Designing a nanobody against a DUF4890 protein

The target is a DUF4890 domain-containing protein from Bacteroidota, and the sequence may cover just one domain. The site is helical and rich in arginine and lysine, with threonine and valine offering uncharged surface. All structures and outcomes here are computed predictions, and no binding has been measured.

Target: MKKLIILGAFILTAGLVSAQTQTKKVNQRQKNQTERITKGVKSGELTKKETKNLARQQRDIRRTKRAAKSDGKVTKKERAVIHSKQNAASRNIKRKKNNDRSRN

Starting nanobody: QVKLEESGGGLVQAGGSLRLSCAASERPDDFYGMAWFRQAPGAEREFVAVILWSDGDTYYADSVKGRFTISRDNAKVTVYLQMNNLKREDTAVYFCAVLAGFFPYDDLEEYDYWGQGTQVTVSS

Folding the sequences together gives this model.
Amino acid sequence: MKKLIILGAFILTAGLVSAQTQTKKVNQRQKNQTERITKGVKSGELTKKETKNLARQQRDIRRTKRAAKSDGKVTKKERAVIHSKQNAASRNIKRKKNNDRSRN
Amino acid sequence: QVKLEESGGGLVQAGGSLRLSCAASERPDDFYGMAWFRQAPGAEREFVAVILWSDGDTYYADSVKGRFTISRDNAKVTVYLQMNNLKREDTAVYFCAVLAGFFPYDDLEEYDYWGQGTQVTVSS
């Protein structure tokens, strides 16, 4: 009884820390990119069409992360895929906010 | 699992008021705000109002501007909709939803969690 309780607690603790560590940077990048898009929408730097394009990218990222987390573990390959998508989205946000178009 | 529970619907005469409430059982990871949508019989579900959680900014459908006010309880994951000067056209099932994606906020695809809905009926 005592050994089983200790082992169970240890396994749960280790699992929670590993899962949090595995998606911590992804989560921070999602928050950052959402803030960058929000600022562009409020300032008028992003057109309605550009906003929809950026939103579709963020939706894909969000759904890819959720799928990766669905079995309780996020693999190196899954993290690499999510970060690759976030890299493309970051470049796209920068390009669209820095062009001469404005929201009509 | 996040669950949304709406309350406050009912029957009201035109020109009257109602206040809707919606509470989430917990705050999901992807959470940027809460919104109300509505669906009249035979129609598509349409955006009504959204409140962003980071700064409290609000946005409204043109059809409800000046009549409806969305607000939140900062201490809870709870949103309210004060509906004034109600019209027959406001008759619908009102749904609470969690904004997971952020933009465009009037797109159903950006909302990952939905309530079961509460009926609002405006009589002449």
């Amino acid at each position: 009884m005592k050994k089983l309780i200790i082992l169970g607690a240890f396994i749960l603790t280790a699992g929670l820390v590993s899962a949090q560590t595995q998606t911590k940077k992804v989560n921070q990048r999602q928050k950052n990119q959402t803030e960058r898009i929000t600022k562009g929408v409020k300032s008028g730097e992003l057109t309605k069409k550009e906003t929809k394009n950026l939103a579709r990218q963020q939706r894909d990222i969000r759904r890819t992360k959720r799928a990766a987390k669905s079995d309780g573990k996020v693999t190196k390959k899954e993290r690499a895929v999510i970060h690759s998508k976030q890299n493309a989205a970051s470049r796209n946000i920068k390009r669209k906010k820095n062009n001469d178009r404005s929201r009509n | 699992q996040v669950k949304l529970e709406e309350s406050g619907g009912g029957l009201v005469q035109a020109g009257g008021s109602l206040r809707l409430s919606c509470a989430a059982s917990e705050r999901p990871d992807d959470f940027y705000g809460m919104a109300w949508f509505r669906q009249a019989p035979g129609a598509e579900r349409e955006f009504v109002a959204v409140i962003l959680w980071s700064d409290g900014d609000t946005y409204y459908a043109d059809s409800v501007k000046g009549r409806f006010t969305i607000s939140r309880d900062n201490a809870k994951v709870t949103v309210y909709l004060q509906m004034n000067n109600l019209k027959r056209e406001d008759t619908a099932v009102y749904f609470c939803a969690v904004l997971a994606g952020f933009f465009p906020y009037d797109d159903l695809e950006e909302y990952d969690y939905w309530g079961q809905g509460t009926q609002v009926t405006v009589s002449s």

Numbering runs sequentially along each chain, without an antibody scheme. Mutated residues belong to the binder, and their contact partners to the target. Each variant is built on the running best and compared with it.

Variant 1. D55S+D112E alters two aspartates: Asp55 in CDR2 pairs with target Lys42, and Asp112 in CDR3 with Arg62 and Arg66. The calculation disfavors it. Glu112 adds a salt bridge to Arg63, but Ser55 makes no steady contact and binder Asp30 loses Arg66. The lost charge pairs may outweigh the gain.

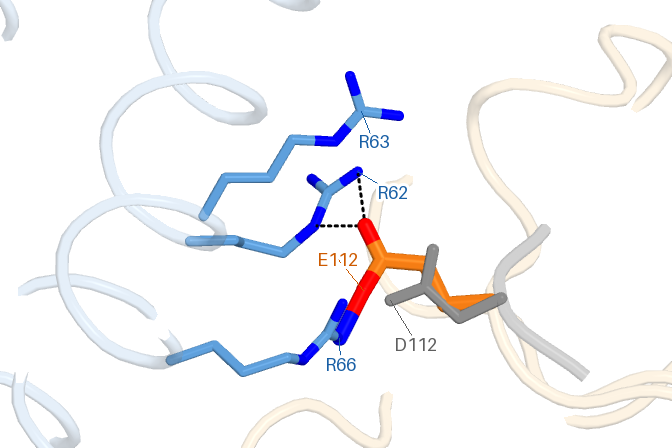
D112E beside target Arg62, Arg63 and Arg66, with the old side chain gray, the new one orange and target residues blue. These views use one predicted model apiece and draw its polar contacts as dashes; some don't hold up in repeat predictions, and the text doesn't count them.

Variant 2. E110D shortens a CDR3 glutamate that forms salt bridges with target Arg59 and Arg62. The ranking is essentially unchanged, and the starting design stays. Asp110 keeps both bridges, so either length seems to serve.

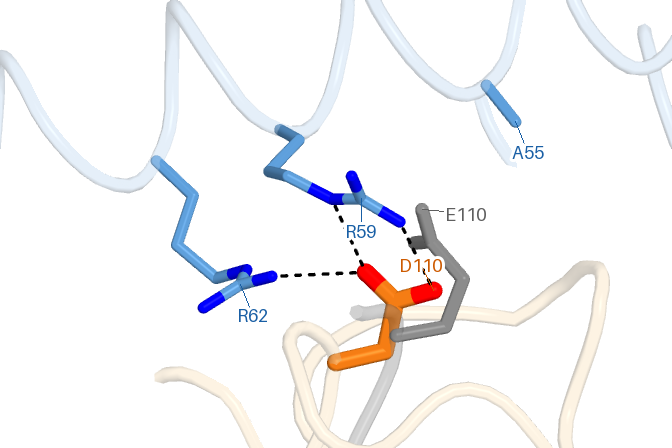
E110D with target Ala55, Arg59 and Arg62.

Variant 3. L52I+F103Y changes Leu52 in CDR2, which grazes target Lys42, and Phe103 in CDR3, which rests against Val41 and Thr51. It ranks higher and becomes the running best. Ile52 has no steady contact, while Tyr103 lies against target Thr51 and Lys52. A ring with a hydroxyl may suit this partly polar patch, though neither mutation is tested alone.

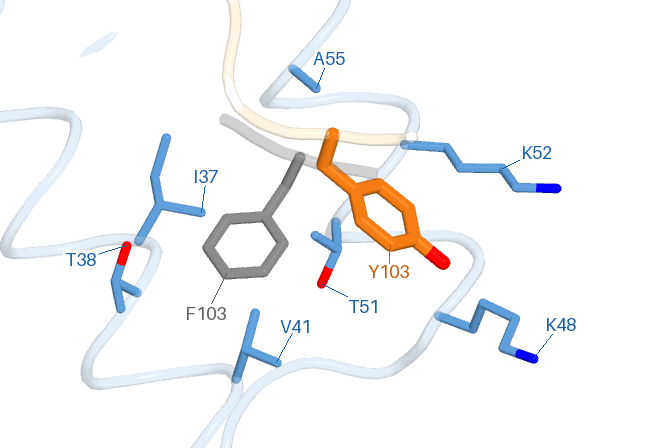
F103Y among target Thr38, Val41, Thr51 and Lys52.

Variant 4. D112E+Y113W lengthens Asp112, paired with target Arg62 and Arg66, and enlarges Tyr113, which only brushes Arg66. The pair is predicted to destabilize the complex. Glu112 keeps both salt bridges but shifts its packing from Arg66 to Arg62, and Trp113 finds no steady partner. Contacts elsewhere are both gained and lost, leaving the cause unclear.

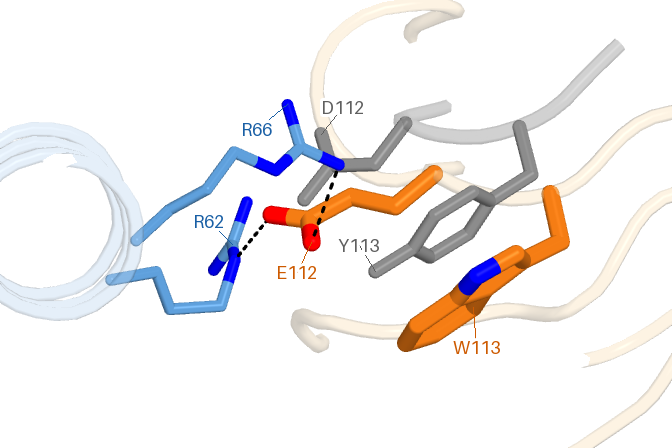
D112E+Y113W near target Arg62 and Arg66.

Variant 5. E109Y+E110Y replaces two CDR3 glutamates that together engage target Arg59, Arg62 and Arg63. It ranks far lower. The model cannot place the nanobody with confidence. Losing two charges while adding two bulky rings probably spoils the fit to the arginines.

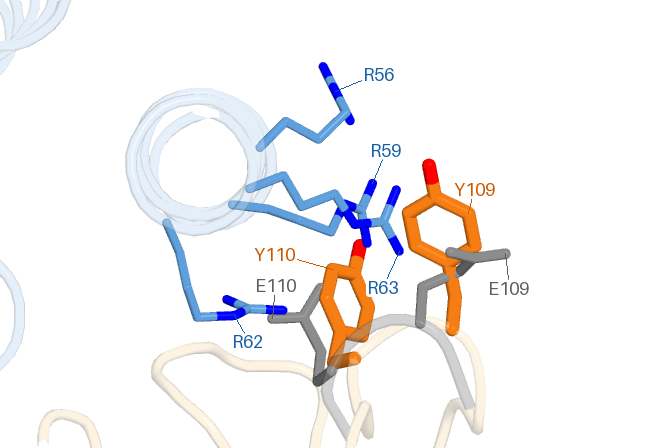
E109Y+E110Y laid onto the earlier design's pose, with target Arg59, Arg62 and Arg63.

Variant 6. D29N neutralizes Asp29 in CDR1, which hydrogen-bonds to target Asn27 and pairs with Lys69. This single mutation is disfavored by the calculation. Asn29 only skims Gln20 and Lys69. Since the two side chains are nearly the same size, the charge is probably what matters.

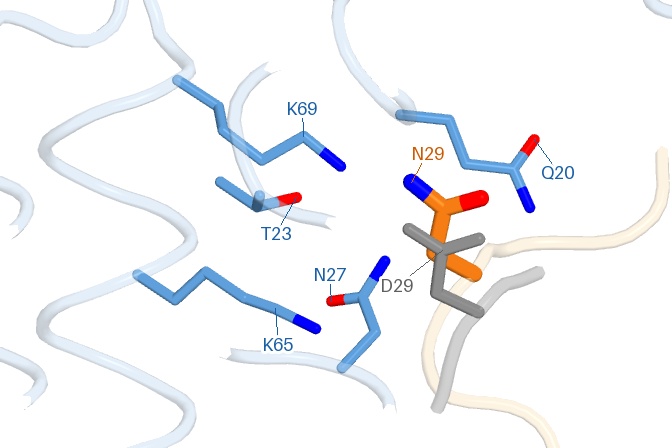
D29N near target Gln20, Asn27 and Lys69.

Variant 7. D55N+Y103N places asparagine at Asp55, now only lightly touching target Lys42, and at Tyr103, which lies against Thr51 and Lys52. The variant ranks lower. Neither asparagine makes firm contact, the pose shifts, and binder Asp107 and Glu110 lose bridges to Arg59 and Arg62, respectively. The ring may have helped seat CDR3.

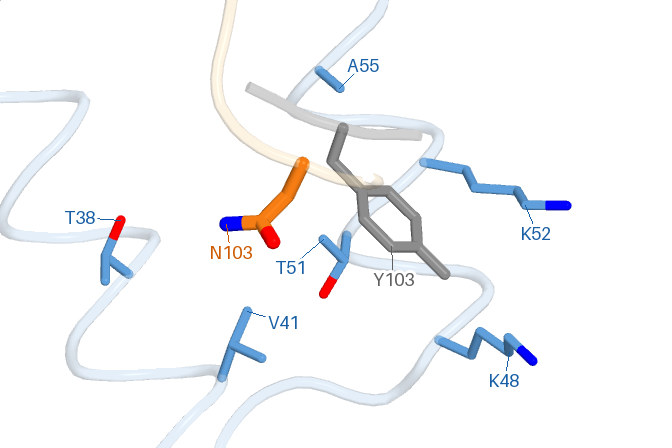
Y103N with target Val41, Thr51, Lys52 and Ala55.

Variant 8. D29F+Y103T replaces Asp29, the partner of target Asn27 and Lys69, and Tyr103, which contacts Thr51 and Lys52. A less stable complex is predicted. Phe29 leans on Asn27 but cannot form a salt bridge, and the small Thr103 scarcely reaches the target. Either loss could be responsible.

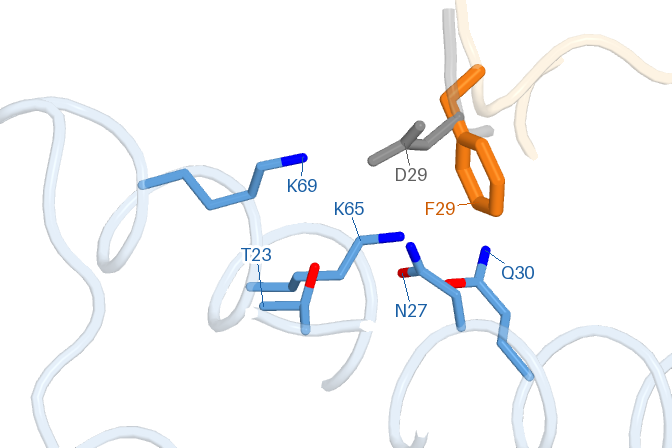
D29F near target Asn27 and Lys69.

Variant 9. A100T+F102S alters two CDR3 residues: Ala100 sits against target Arg62, and Phe102 against Thr34, Ile37, Ala55 and Gln58. The calculation favors the pair, which is carried forward. Thr100 adds a hydrogen bond to Arg62, while Ser102 makes little contact. Binder Tyr103 moves from Thr51 onto Thr38 and Val41, and binder Asp57 regains Lys42, although Asp107 loses Arg59. The new hydrogen bond or the resettled loop may explain the gain.

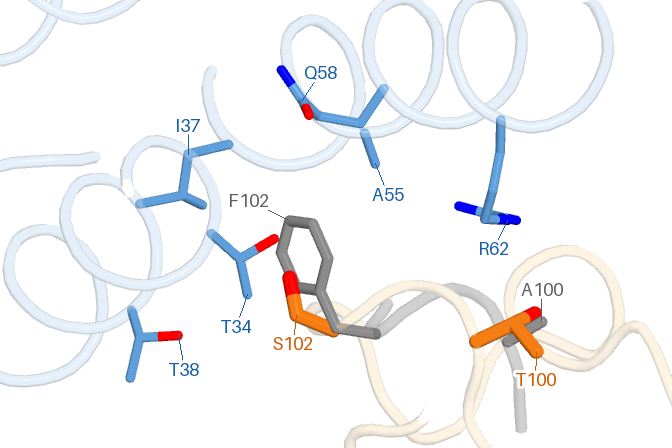
A100T+F102S with target Thr34, Ile37, Gln58 and Arg62.

Variant 10. Y32W+P104I changes Tyr32 in CDR1, resting on target Thr34, and Pro104 in CDR3, resting on Lys52. It is predicted to destabilize the complex greatly. Both contacts survive and Ile104 adds Thr51, though binder Tyr103 loses Val41. These small changes hardly explain the drop; proline may be needed to shape the loop, or tryptophan may be too bulky.

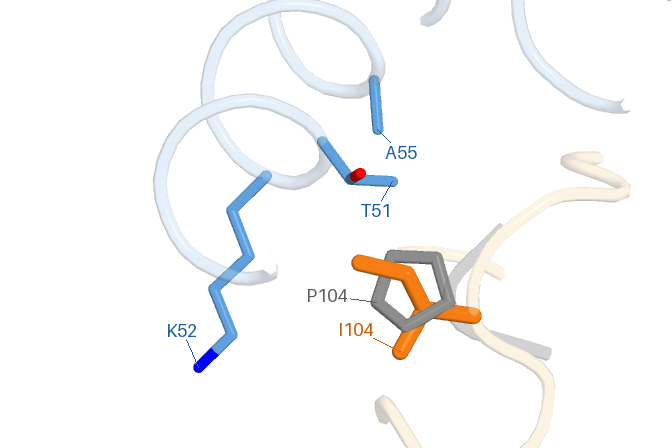
P104I beside target Thr51, Lys52 and Ala55.

Variant 11. D30P+Y103I replaces Asp30 in CDR1, which engages target Gln30, Arg62 and Lys65, and Tyr103, which covers Thr38 and Val41. The calculation strongly disfavors it. Ile103 keeps its packing and adds Thr51, but Pro30 retains only the Arg62 contact. The lost hydrogen bond and salt bridge are plausible causes, as is proline's constraint on the backbone.

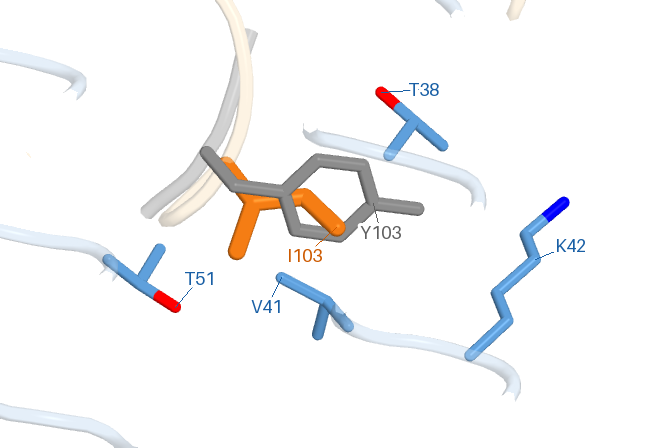
Y103I among target Thr38, Val41 and Thr51.

Variant 12. Y32E+E109D removes the Tyr32 ring from target Thr34 and shortens Glu109, which bridges to Arg59 and Arg63 and makes backbone hydrogen bonds with Arg59 and Arg62. The ranking falls sharply. Glu32 has no steady partner, and Asp109 merely rests on Arg59. Added negative charge apparently cannot make up for lost fit, though the two effects cannot be separated.

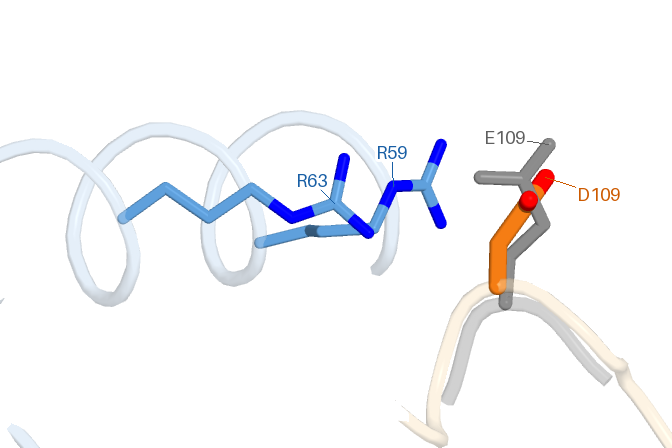
E109D with target Arg59 and Arg63.

Variant 13. D29T+D30N neutralizes Asp29, paired with target Lys69, and Asp30, which contacts Gln30, Arg62 and Lys65. Marked destabilization is predicted. Thr29 hydrogen-bonds to Gln20 and Asn30 to Lys65, but both salt bridges are gone. Neutral hydrogen bonds seem a poor substitute beside these lysines.

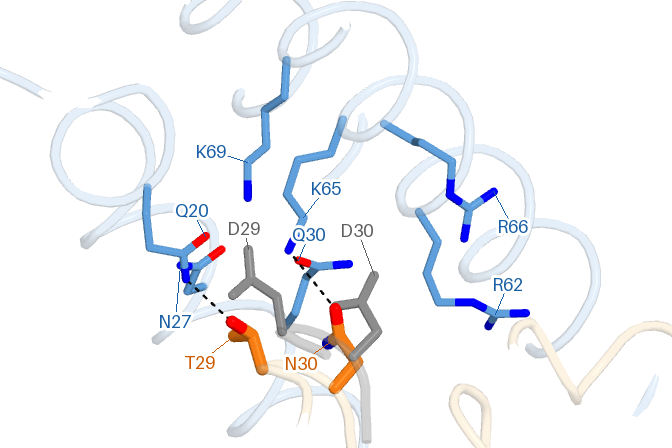
D29T+D30N with target Gln20, Gln30, Lys65 and Lys69.

Variant 14. D30E lengthens Asp30, the partner of target Gln30, Arg62 and Lys65. It is predicted to stabilize the complex and becomes the running best. Glu30 keeps all three contacts and adds a salt bridge to Arg66. Its extra reach probably outweighs the loss of binder Thr100's hydrogen bond and Glu110's salt bridge to Arg62.

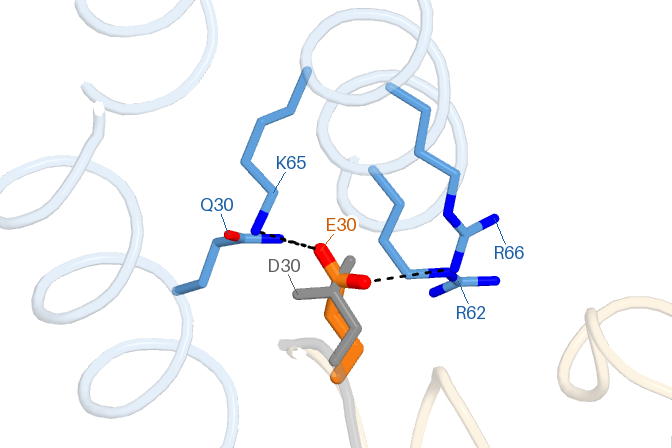
D30E with target Gln30, Arg62, Lys65 and Arg66.

Variant 15. E109L removes the charge of Glu109, which lies along target Arg59, bridges to Arg59 and Arg63, and makes a backbone hydrogen bond with Arg62. It ranks about level, so the running best stands. Leu109 keeps only the packing against Arg59. Covering that arginine's aliphatic stem may matter more here than pairing with its charge.

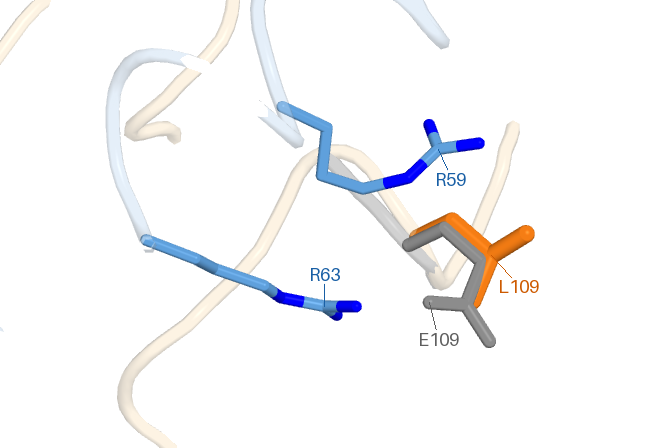
E109L beside target Arg59 and Arg63.

Variant 16. D29N+E109L neutralizes Asp29, paired with target Lys69, and Glu109, paired with Arg59 and Arg63. The combination is heavily disfavored by the calculation. Asn29 makes only glancing contacts, while Leu109 still lies on Arg59. Given variants 6 and 15, D29N is the likelier cause, perhaps aggravated by losing a second charge.

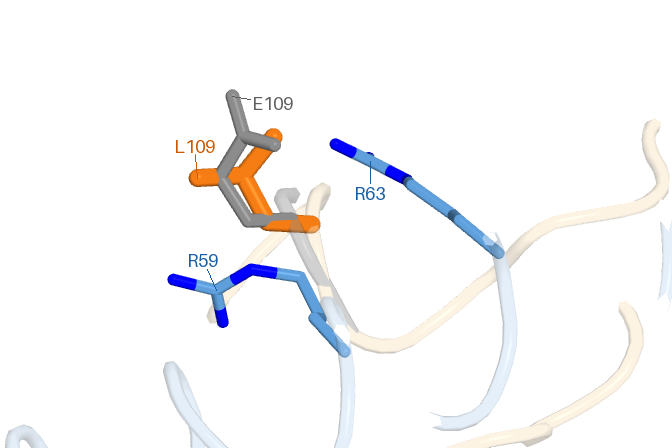
E109L, from the double mutant, with target Arg59 and Arg63.

The overall best is variant 14, carrying D30E+L52I+A100T+F102S+F103Y. It ranks far above the starting design, and its interface is predicted with confidence.

Final nanobody: QVKLEESGGGLVQAGGSLRLSCAASERPDEFYGMAWFRQAPGAEREFVAVIIWSDGDTYYADSVKGRFTISRDNAKVTVYLQMNNLKREDTAVYFCAVLTGSYPYDDLEEYDYWGQGTQVTVSS

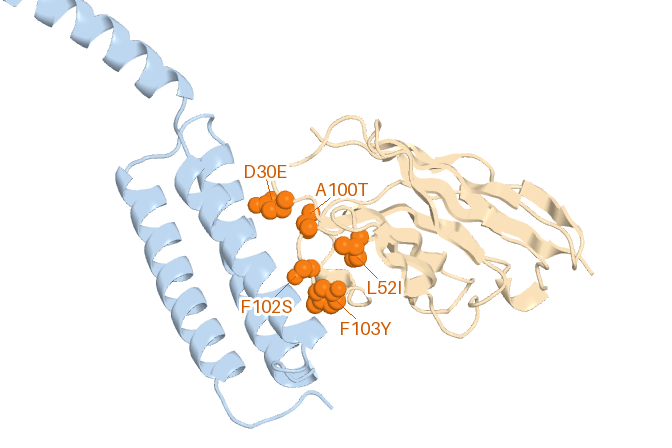
The final complex, with the target pale blue, the binder pale orange and side chains that differ from the start as orange spheres.

The predictions favor a binder that meets this target's basic residues with well-placed acids. The clearest cases are binder Asp29 against target Lys69, and binder Glu30 reaching Lys65 and Arg66. The binder's Asp55 and Asp57 pair with target Lys42, and its Asp112 with Arg62 and Arg66. Facing target Arg59, binder position 110 accepts either acid, and position 109 accepts glutamate or, as a lone change, leucine.

The uncharged contacts come from binder Tyr32 on target Thr34, Tyr103 on Thr38 and Val41, Pro104 on Lys52, and Thr100 on Arg62, with a small serine at binder position 102. Support for these choices comes only from paired mutations. The calculations argue against neutralizing the CDR1 acids and against tyrosines at both 109 and 110. More tentatively, they discourage shrinking Tyr103, lengthening Asp112, and replacing Tyr32 or Pro104.